Nanobody Mutants Against a Bacterial FHA Domain-Containing Protein

The target is an FHA domain-containing protein from Bacteria, and the binder is a nanobody whose residues, like the target's, are numbered sequentially along the chain.

Target sequence: MWTLVVRKSPSLRAGAAFSFSTGAHALAGRAPETDIHLDDTFVSSKHALFEATPAGLQVEDLRSTNGTQVNGADISGARVLLPGDRVEIGDTVFEVEVR
Starting nanobody, the first current lead: EVQLQASGGGLVQAGGSLRLSCAASGSDYRLVSVAWYRQSPGKERELVAKSNYDFKYYADSVKGRFTISNDAAKNTVDLQMNSLKPEDTAVYYCNAILKYLNEDLDDYVFVWGQGTQVTVSS

The predicted pose of the binder on its target:
Amino acid sequence: MWTLVVRKSPSLRAGAAFSFSTGAHALAGRAPETDIHLDDTFVSSKHALFEATPAGLQVEDLRSTNGTQVNGADISGARVLLPGDRVEIGDTVFEVEVR
Amino acid sequence: EVQLQASGGGLVQAGGSLRLSCAASGSDYRLVSVAWYRQSPGKERELVAKSNYDFKYYADSVKGRFTISNDAAKNTVDLQMNSLKPEDTAVYYCNAILKYLNEDLDDYVFVWGQGTQVTVSS
Repeated sequence: MWTLVVRKSPSLRAGAAFSFSTGAHALAGRAPETDIHLDDTFVSSKHALFEATPAGLQVEDLRSTNGTQVNGADISGARVLLPGDRVEIGDTVFEVEVR
Repeated sequence: EVQLQASGGGLVQAGGSLRLSCAASGSDYRLVSVAWYRQSPGKERELVAKSNYDFKYYADSVKGRFTISNDAAKNTVDLQMNSLKPEDTAVYYCNAILKYLNEDLDDYVFVWGQGTQVTVSS
């Protein structure tokens, strides 16, 4: 099961884990209607979308103000993630695992 | 793997009512958030209603007709659909956030359920 593990964050506890069953998705952002709530002024209201597809876990930047980084590089649109990848949204860093 | 099942669909006349249920398989988690989506043929998936803790959302097309509620005894979240219209015809899906029952861990699972067909005839 694809899993995002928090490595550091101003609002989420380090070690917090978000796992995805097949076909699941989660919206990350500052807005209260998001699934992964990031209380962080550098995070857009609807910042990024994670989706577990048959091809793997992907992240899509939703035209956020400050961007979404994978392994230190800004992404444009969607990126398929690999185990060990690090995703940065504002000051929050997730590491991708398969559990 | 935790699985999520939407049920309660069927065929109903316009003006009728249906109650959908979203139930998680697995004993180690509790439902902490549910979103109901629907998809008609040839159209994109639409968020219809969402509930987490103190926040509830309803799409404008269903406000006043649909109500989301929890049944803690059954570990389910239901969608009560009243005053149904032919345009409500769709496959309805639930998407849930489950939290692991160990309070020392912040472990969550996002689960997408199998759909249930709702058909509203005029």

Structures and outcomes here are all computed, not measured, so read every statement about binding as a prediction.

1. The first mutant carries F55Y, D106E and F110D. F55, in CDR2, rests against the target's E33. D106, in CDR3, forms a salt bridge with the target's R13, touches A16 and shares a backbone H-bond with A17. F110, also in CDR3, lies against the target's F18, F20, A26, D35 and I36, with backbone H-bonds to S19 and S21. Binding-wise, the F55Y, D106E, F110D variant is predicted to be severely impaired. The model finds no placement it can trust, so there are no new contacts to read. F110D puts a negative charge where an aromatic ring met mostly hydrophobic neighbors, a likely problem, though the three mutations are not separated. The current lead stays.

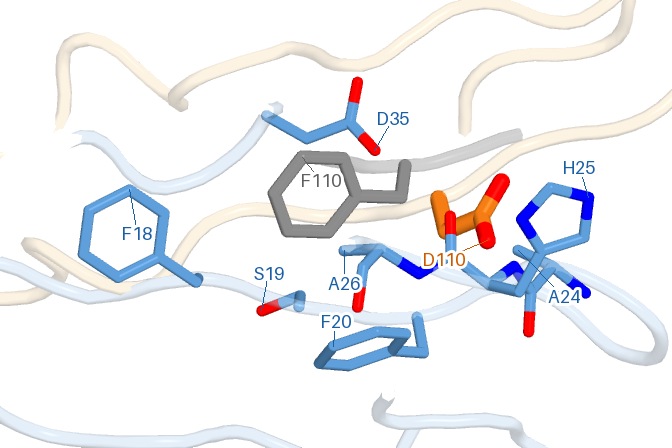
F110D laid onto the earlier design's pose, near the target's F18, F20, A26 and D35, with the old side chain in gray, the new one in orange and target residues in blue. Here and below, any dashes link polar atoms that lie close in one sampled model; the discussion ignores those that don't recur across predictions.

2. The next mutant pairs Y108W with F110P. In the current lead, CDR3 residue Y108 touches the target's F18 and shares backbone H-bonds with A17 and S19. F110 has the contacts described above. As for Y108W with F110P, the binder is predicted to end up binding far worse. Again the complex has no dependable pose. Proline has no ring to match phenylalanine's and no backbone N–H to offer an H-bond, so F110P is a reasonable suspect, but Y108W changes at the same time. The lead is kept.

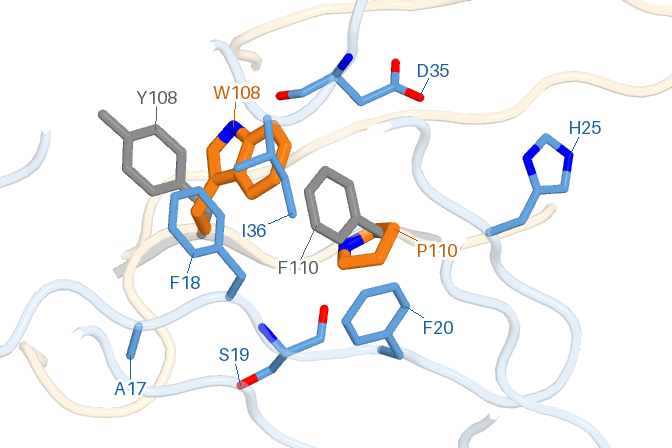
F110P and Y108W laid onto the earlier design's pose, near the target's A17, F18, S19, F20 and I36.

3. This mutant combines N95Q and D107I, both in CDR3. N95 only grazes the target's H25, and D107 is just within reach of A17. The way I see it, N95Q with D107I is a predicted gain for binding. Q95 now rests against H25, and its side chain makes an H-bond to that residue's backbone. I107 still only brushes A17. Glutamine has the same amide as asparagine on a longer side chain, which may explain the new contact; the share owed to D107I is unknown. This mutant becomes the current lead.

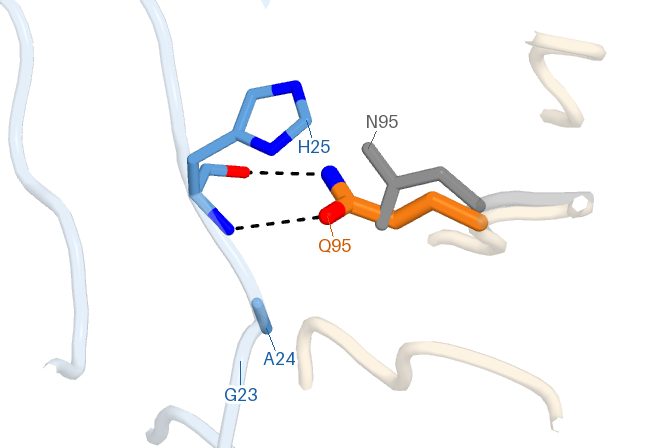
N95Q beside the target's G23, A24 and H25.

4. From the new lead, the mutations are N52F and D104Y. N52, in CDR2, skims the target's P32, E33 and T34, while D104, in CDR3, sits at the edge of R13. The binder with N52F and D104Y should, by prediction, bind the target less avidly than the current lead. F52 keeps only a light touch on P32. Y104 gains a backbone H-bond to R13, yet that does not rescue the mutant. One possible cost is the loss of D104's negative charge near the positively charged R13, though N52F may contribute too. The lead is unchanged.

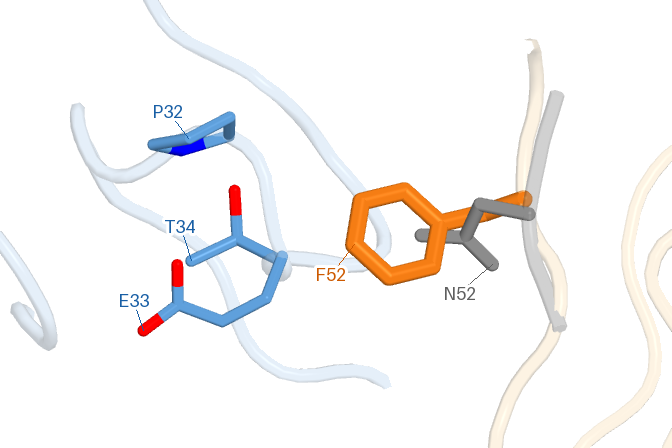
N52F beside the target's P32, E33 and T34.

5. Here D104V and Y108V go in together. D104 still lies near the target's R13, and Y108 still touches F18 while sharing backbone H-bonds with A17 and S19. Per the model, D104V with Y108V probably impairs recognition of the target. V104 has no lasting target contact. V108 keeps the contacts listed for Y108, a reminder that backbone H-bonds can survive a side-chain swap. Elsewhere, the binder's R45 gains contact with the target's H25 and a salt bridge with E51, while F110 loses its backbone H-bond to S21. Losing the acid near R13 could again matter, but the pair cannot be split. The lead remains.

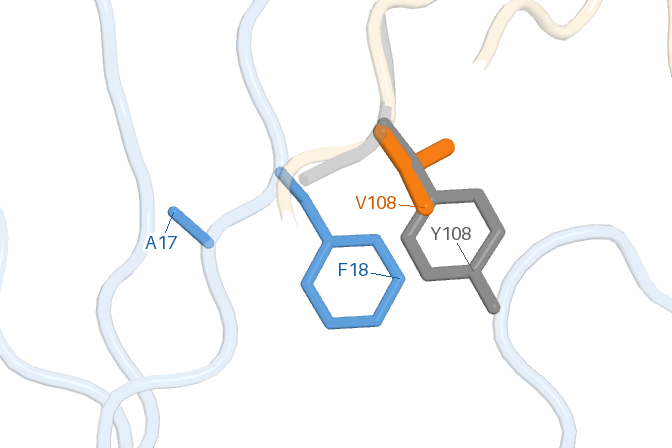
Y108V beside the target's A17 and F18.

6. The mutations are D106W and I107L, neighbors in CDR3. D106 holds the salt bridge with the target's R13, touches A16 and pairs with A17 through the backbone. I107 barely meets A17. Binding-wise, the D106W, I107L variant is predicted to be impaired. W106 lies against R13 and A16 and keeps the backbone H-bond with A17, and L107 now makes fuller contact with A17. What disappears is the salt bridge, a plausible cost, but these contacts alone do not prove it. The lead holds its place.

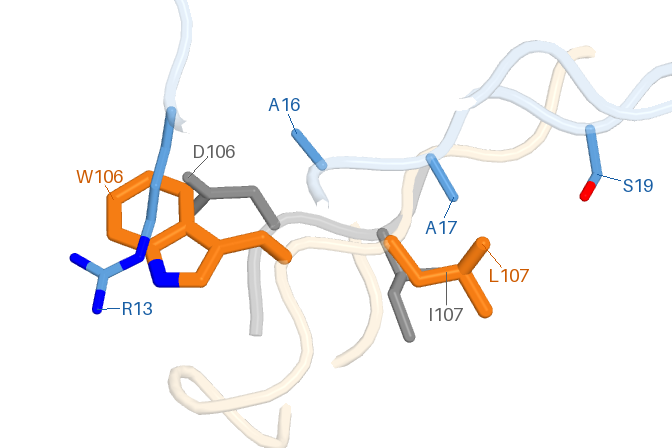
D106W and I107L beside the target's R13, A16 and A17.

7. This mutant takes Q95N and D106E. Q95 touches the target's H25 and makes a side-chain H-bond to its backbone; D106 makes its usual contacts with R13, A16 and A17. As for Q95N with D106E, the binder is predicted to end up binding worse. N95 slips back to grazing H25, without the H-bond. E106 keeps the salt bridge, the contact with A16 and the backbone H-bond, and also rests on R13. The shorter amide at 95 is therefore the likelier culprit, by inference. The lead does not change.

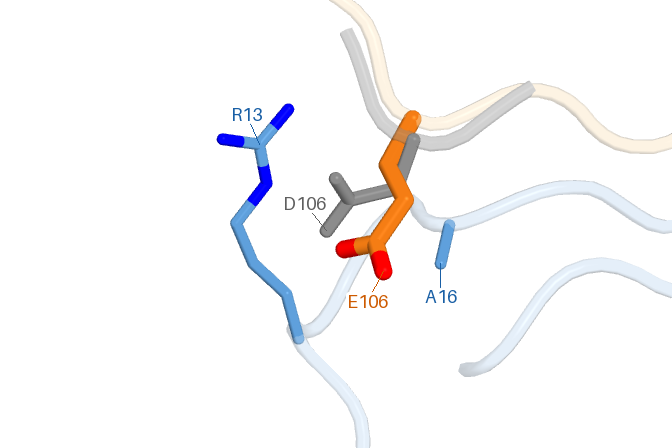
D106E beside the target's R13 and A16.

8. Three mutations arrive together: N52L, F55Y and D106E. N52 lightly touches the target's P32, E33 and T34, F55 lies against E33, and D106 contacts R13, A16 and A17 as before. The way I see it, N52L with F55Y and D106E is a predicted gain for binding. L52 still only skims its three neighbors, but Y55 now reaches both P32 and E33. E106 keeps A16 and the backbone H-bond with A17, although its salt bridge with R13 is absent from this model. The binder's V111 also settles against S21. Tyrosine's ring and polar hydroxyl may suit the mixed P32/E33 surface, but no single mutation can claim the gain. This mutant is the new current lead.

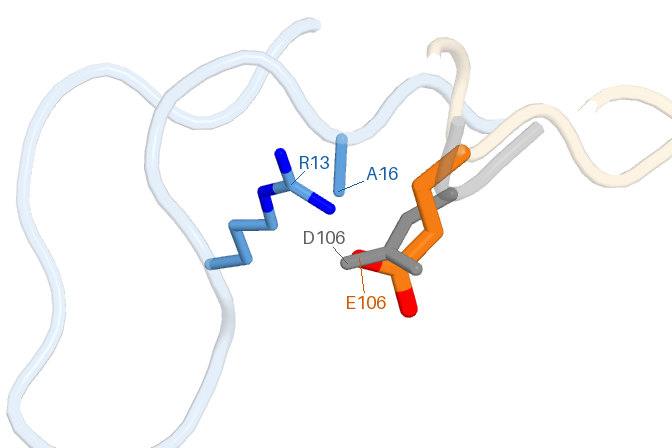
D106E beside the target's R13 and A16, in the mutant that also carries N52L and F55Y.

9. Next come I97K and E106V, both in CDR3. I97 lies against the target's D35, and E106 touches A16 while sharing its backbone H-bond with A17. The binder with I97K and E106V should bind the target about as avidly as the current lead, by prediction. K97 trades hydrophobic contact for a side-chain H-bond to D35's backbone. V106 covers R13 and A16 and keeps the backbone H-bond, while the binder's V109 loses touch with M1. Lysine's positive charge plausibly suits the acidic D35, but any gains and losses appear to cancel. The lead is retained.

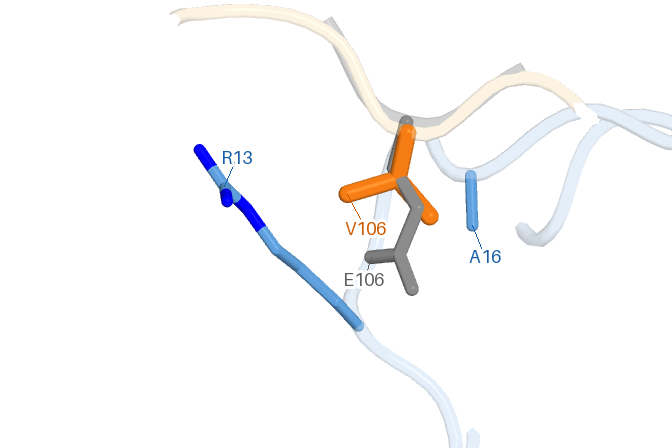
E106V beside the target's R13 and A16.

10. This mutant joins Q95N to F110D. Q95 has its contact and H-bond at the target's H25, and F110 remains against F18, F20, A26, D35 and I36, with backbone H-bonds to S19 and S21. Per the model, Q95N with F110D probably impairs recognition of the target drastically. No reliable pose emerges. Q95N did not cost the pose in mutant 7, so the charge introduced at 110 is the stronger suspect, though not an isolated one. The lead carries on.

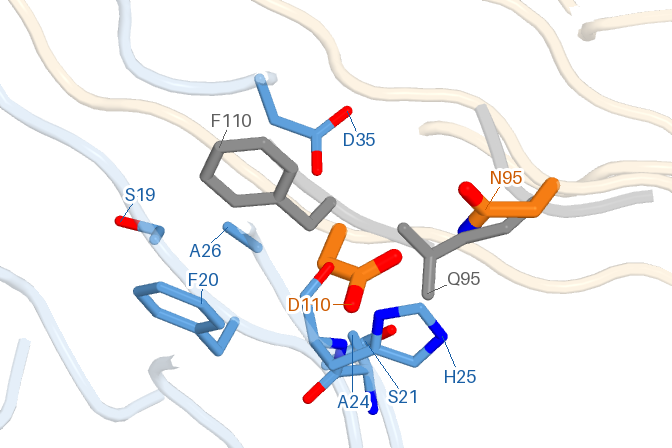
F110D and Q95N laid onto the earlier design's pose, near the target's F20, H25, A26 and D35.

11. Q95N returns, now with I107L. Q95 holds the target's H25 as before, and I107 sits loosely by A17 and R99. Binding-wise, the Q95N, I107L variant is predicted to be impaired. N95 only skims H25, while L107 gains contact with A17. Elsewhere V109 loses M1, V111 loses S21, and W112 loses its side-chain H-bond to G23's backbone. The missing H-bond at 95 fits the drop, and the extra contact from L107 does not make up for it. The lead stays put.

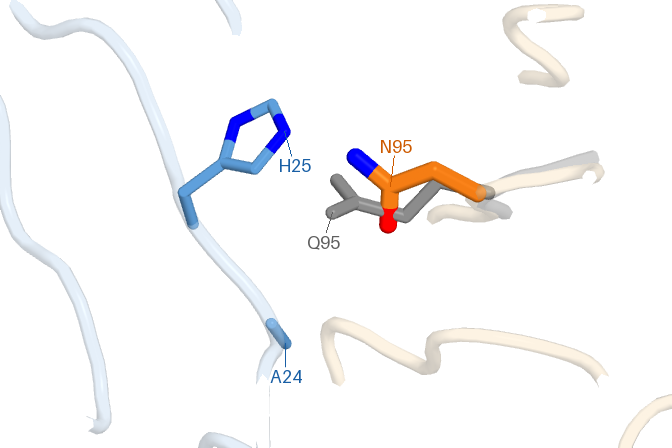
Q95N beside the target's A24 and H25.

12. The mutations are E106Y and V111L. E106 touches the target's A16 and pairs with A17 through the backbone; V111 rests against S21. As for E106Y with V111L, the binder is predicted to end up binding about as well as before. Y106 spreads over R13 and A16 and keeps the backbone H-bond. L111 merely grazes S21, and F110 loses contact with I36. Tyrosine's larger surface may offset those small losses. The lead is not replaced.

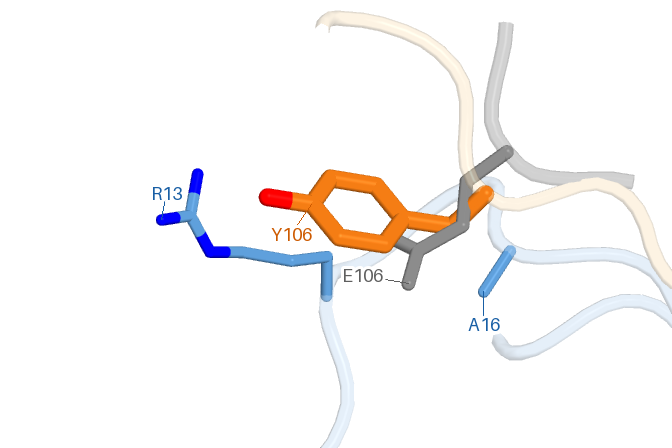
E106Y beside the target's R13 and A16.

13. Now I107N is combined with F110V. I107 lies loosely near the target's A17 and R99, and F110 has its broad set of contacts from F18 to I36, plus backbone H-bonds to S19 and S21. The way I see it, I107N with F110V is a heavy predicted loss for binding. Once more, no pose can be trusted. Valine is hydrophobic but much smaller than phenylalanine, so greasiness alone may not be enough at 110; I107N could also share the blame. The lead survives.

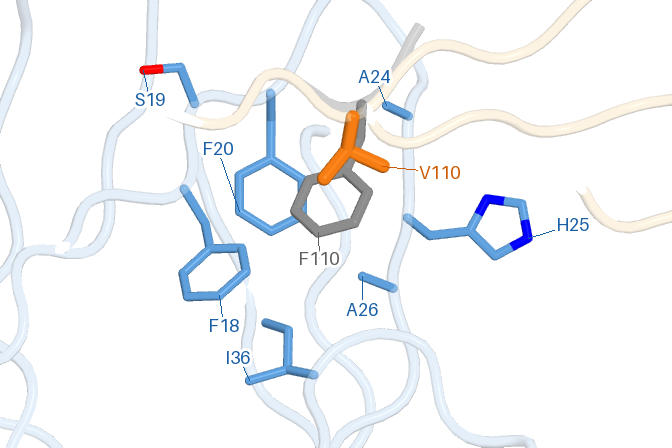
F110V near the target's F18, F20, A26 and I36.

14. Both mutations here are in CDR2: L52T and Y55F. L52 skims the target's P32, E33 and T34, and Y55 lies against P32 and E33. The binder with L52T and Y55F should, by prediction, bind the target less avidly than the current lead. T52 still brushes P32 and T34 but no longer E33, and F55 keeps both of its neighbors. Contacts this similar do not really explain the drop. Less hydrophobic surface at 52 and a missing hydroxyl at 55 are both candidates. The lead is kept.

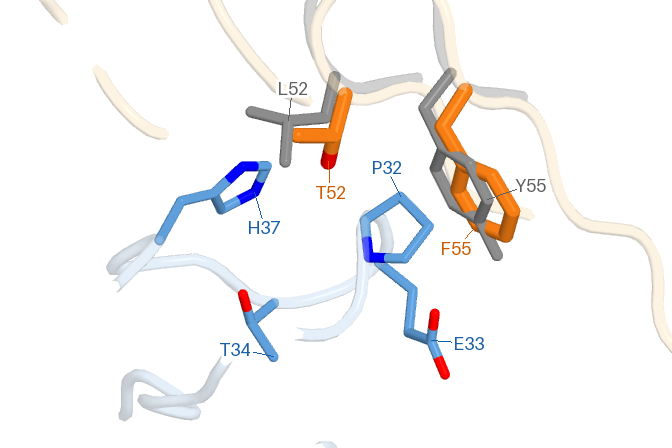
L52T and Y55F beside the target's P32, E33 and T34.

15. This mutant has Y55W and I107L. Y55 rests on the target's P32 and E33; I107 sits near A17 and R99. Per the model, Y55W with I107L probably leaves recognition of the target intact. W55 covers the same two residues, and L107 makes firmer contact with A17. Both tyrosine and tryptophan are aromatic with a polar N–H or O–H group, which may be why the swap is tolerated. The lead does not move.

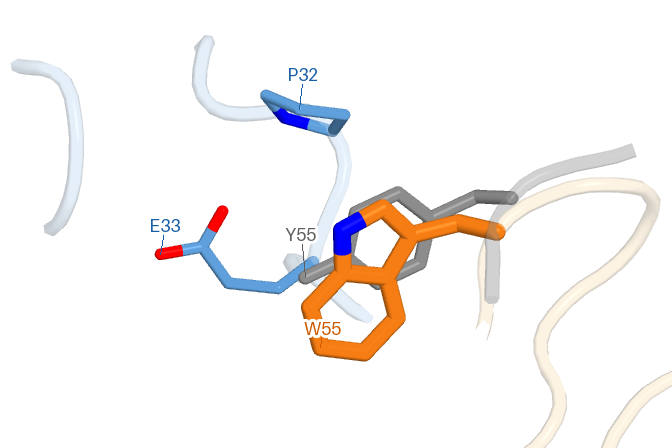
Y55W beside the target's P32 and E33.

16. The mutations are Q95Y and V109L, both in CDR3. Q95 touches the target's H25 and H-bonds to its backbone through the side chain, and V109 lies against M1. Binding-wise, the Q95Y, V109L variant is predicted to be improved. Y95 keeps the H-bond and now covers A24 as well as H25, while L109 reaches S19 in addition to M1. W112 gives up its contact with A24. Larger side chains covering more of the target are a plausible reason, with credit shared between the two. This mutant becomes the lead.

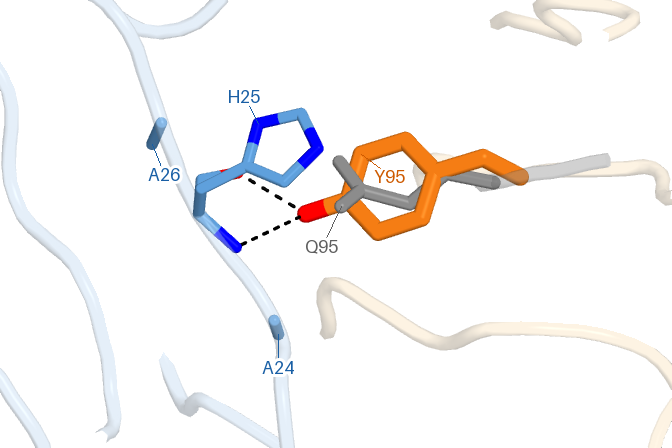
Q95Y beside the target's A24, H25 and A26.

That last mutant is the overall best, and it is predicted to bind far better than the starting nanobody. It carries N52L, F55Y, N95Y, D106E, D107I and V109L. In its model, the salt bridge between E106 and the target's R13 is present again.

Final nanobody: EVQLQASGGGLVQAGGSLRLSCAASGSDYRLVSVAWYRQSPGKERELVAKSLYDYKYYADSVKGRFTISNDAAKNTVDLQMNSLKPEDTAVYYCYAILKYLNEDLEIYLFVWGQGTQVTVSS

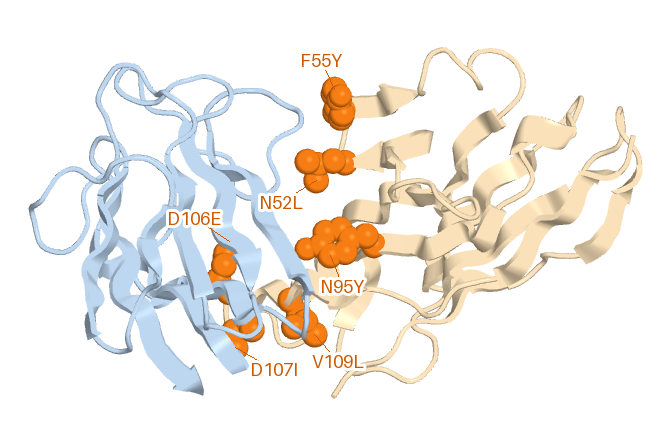
The whole final complex, with the target in pale blue, the binder in pale orange and the side chains that differ from the start shown as orange spheres.

What this target wants from a binder

The predictions favor a large aromatic residue at 110, set among the target's F18, F20, A26 and I36. Aspartate, proline and valine there all coincide with a lost pose, though always alongside other mutations. At 95, they favor a side chain long enough to H-bond to H25's backbone: glutamine does this, tyrosine does it while covering more surface, and asparagine falls short.

At 55, tyrosine or tryptophan suits P32 and E33, while phenylalanine is less certain. At 52, leucine belongs to a gain, whereas phenylalanine and threonine appear in weaker mutants. Position 106 is forgiving: glutamate, valine and tyrosine all look workable, tryptophan less so, and the backbone H-bond to A17 persists in every trusted pose. At 104, keeping aspartate near R13 looks prudent, since both replacements accompany losses.

K50 deserves to be left alone, as its salt bridge with D35 and H-bond to E33's backbone anchor CDR2, although no mutant tests it. Above all, avoid charge, proline or a small side chain at 110, and do not assume that added contact means better binding: leucine at 107 touches A17 more fully, yet no mutant carrying it is predicted to beat its lead.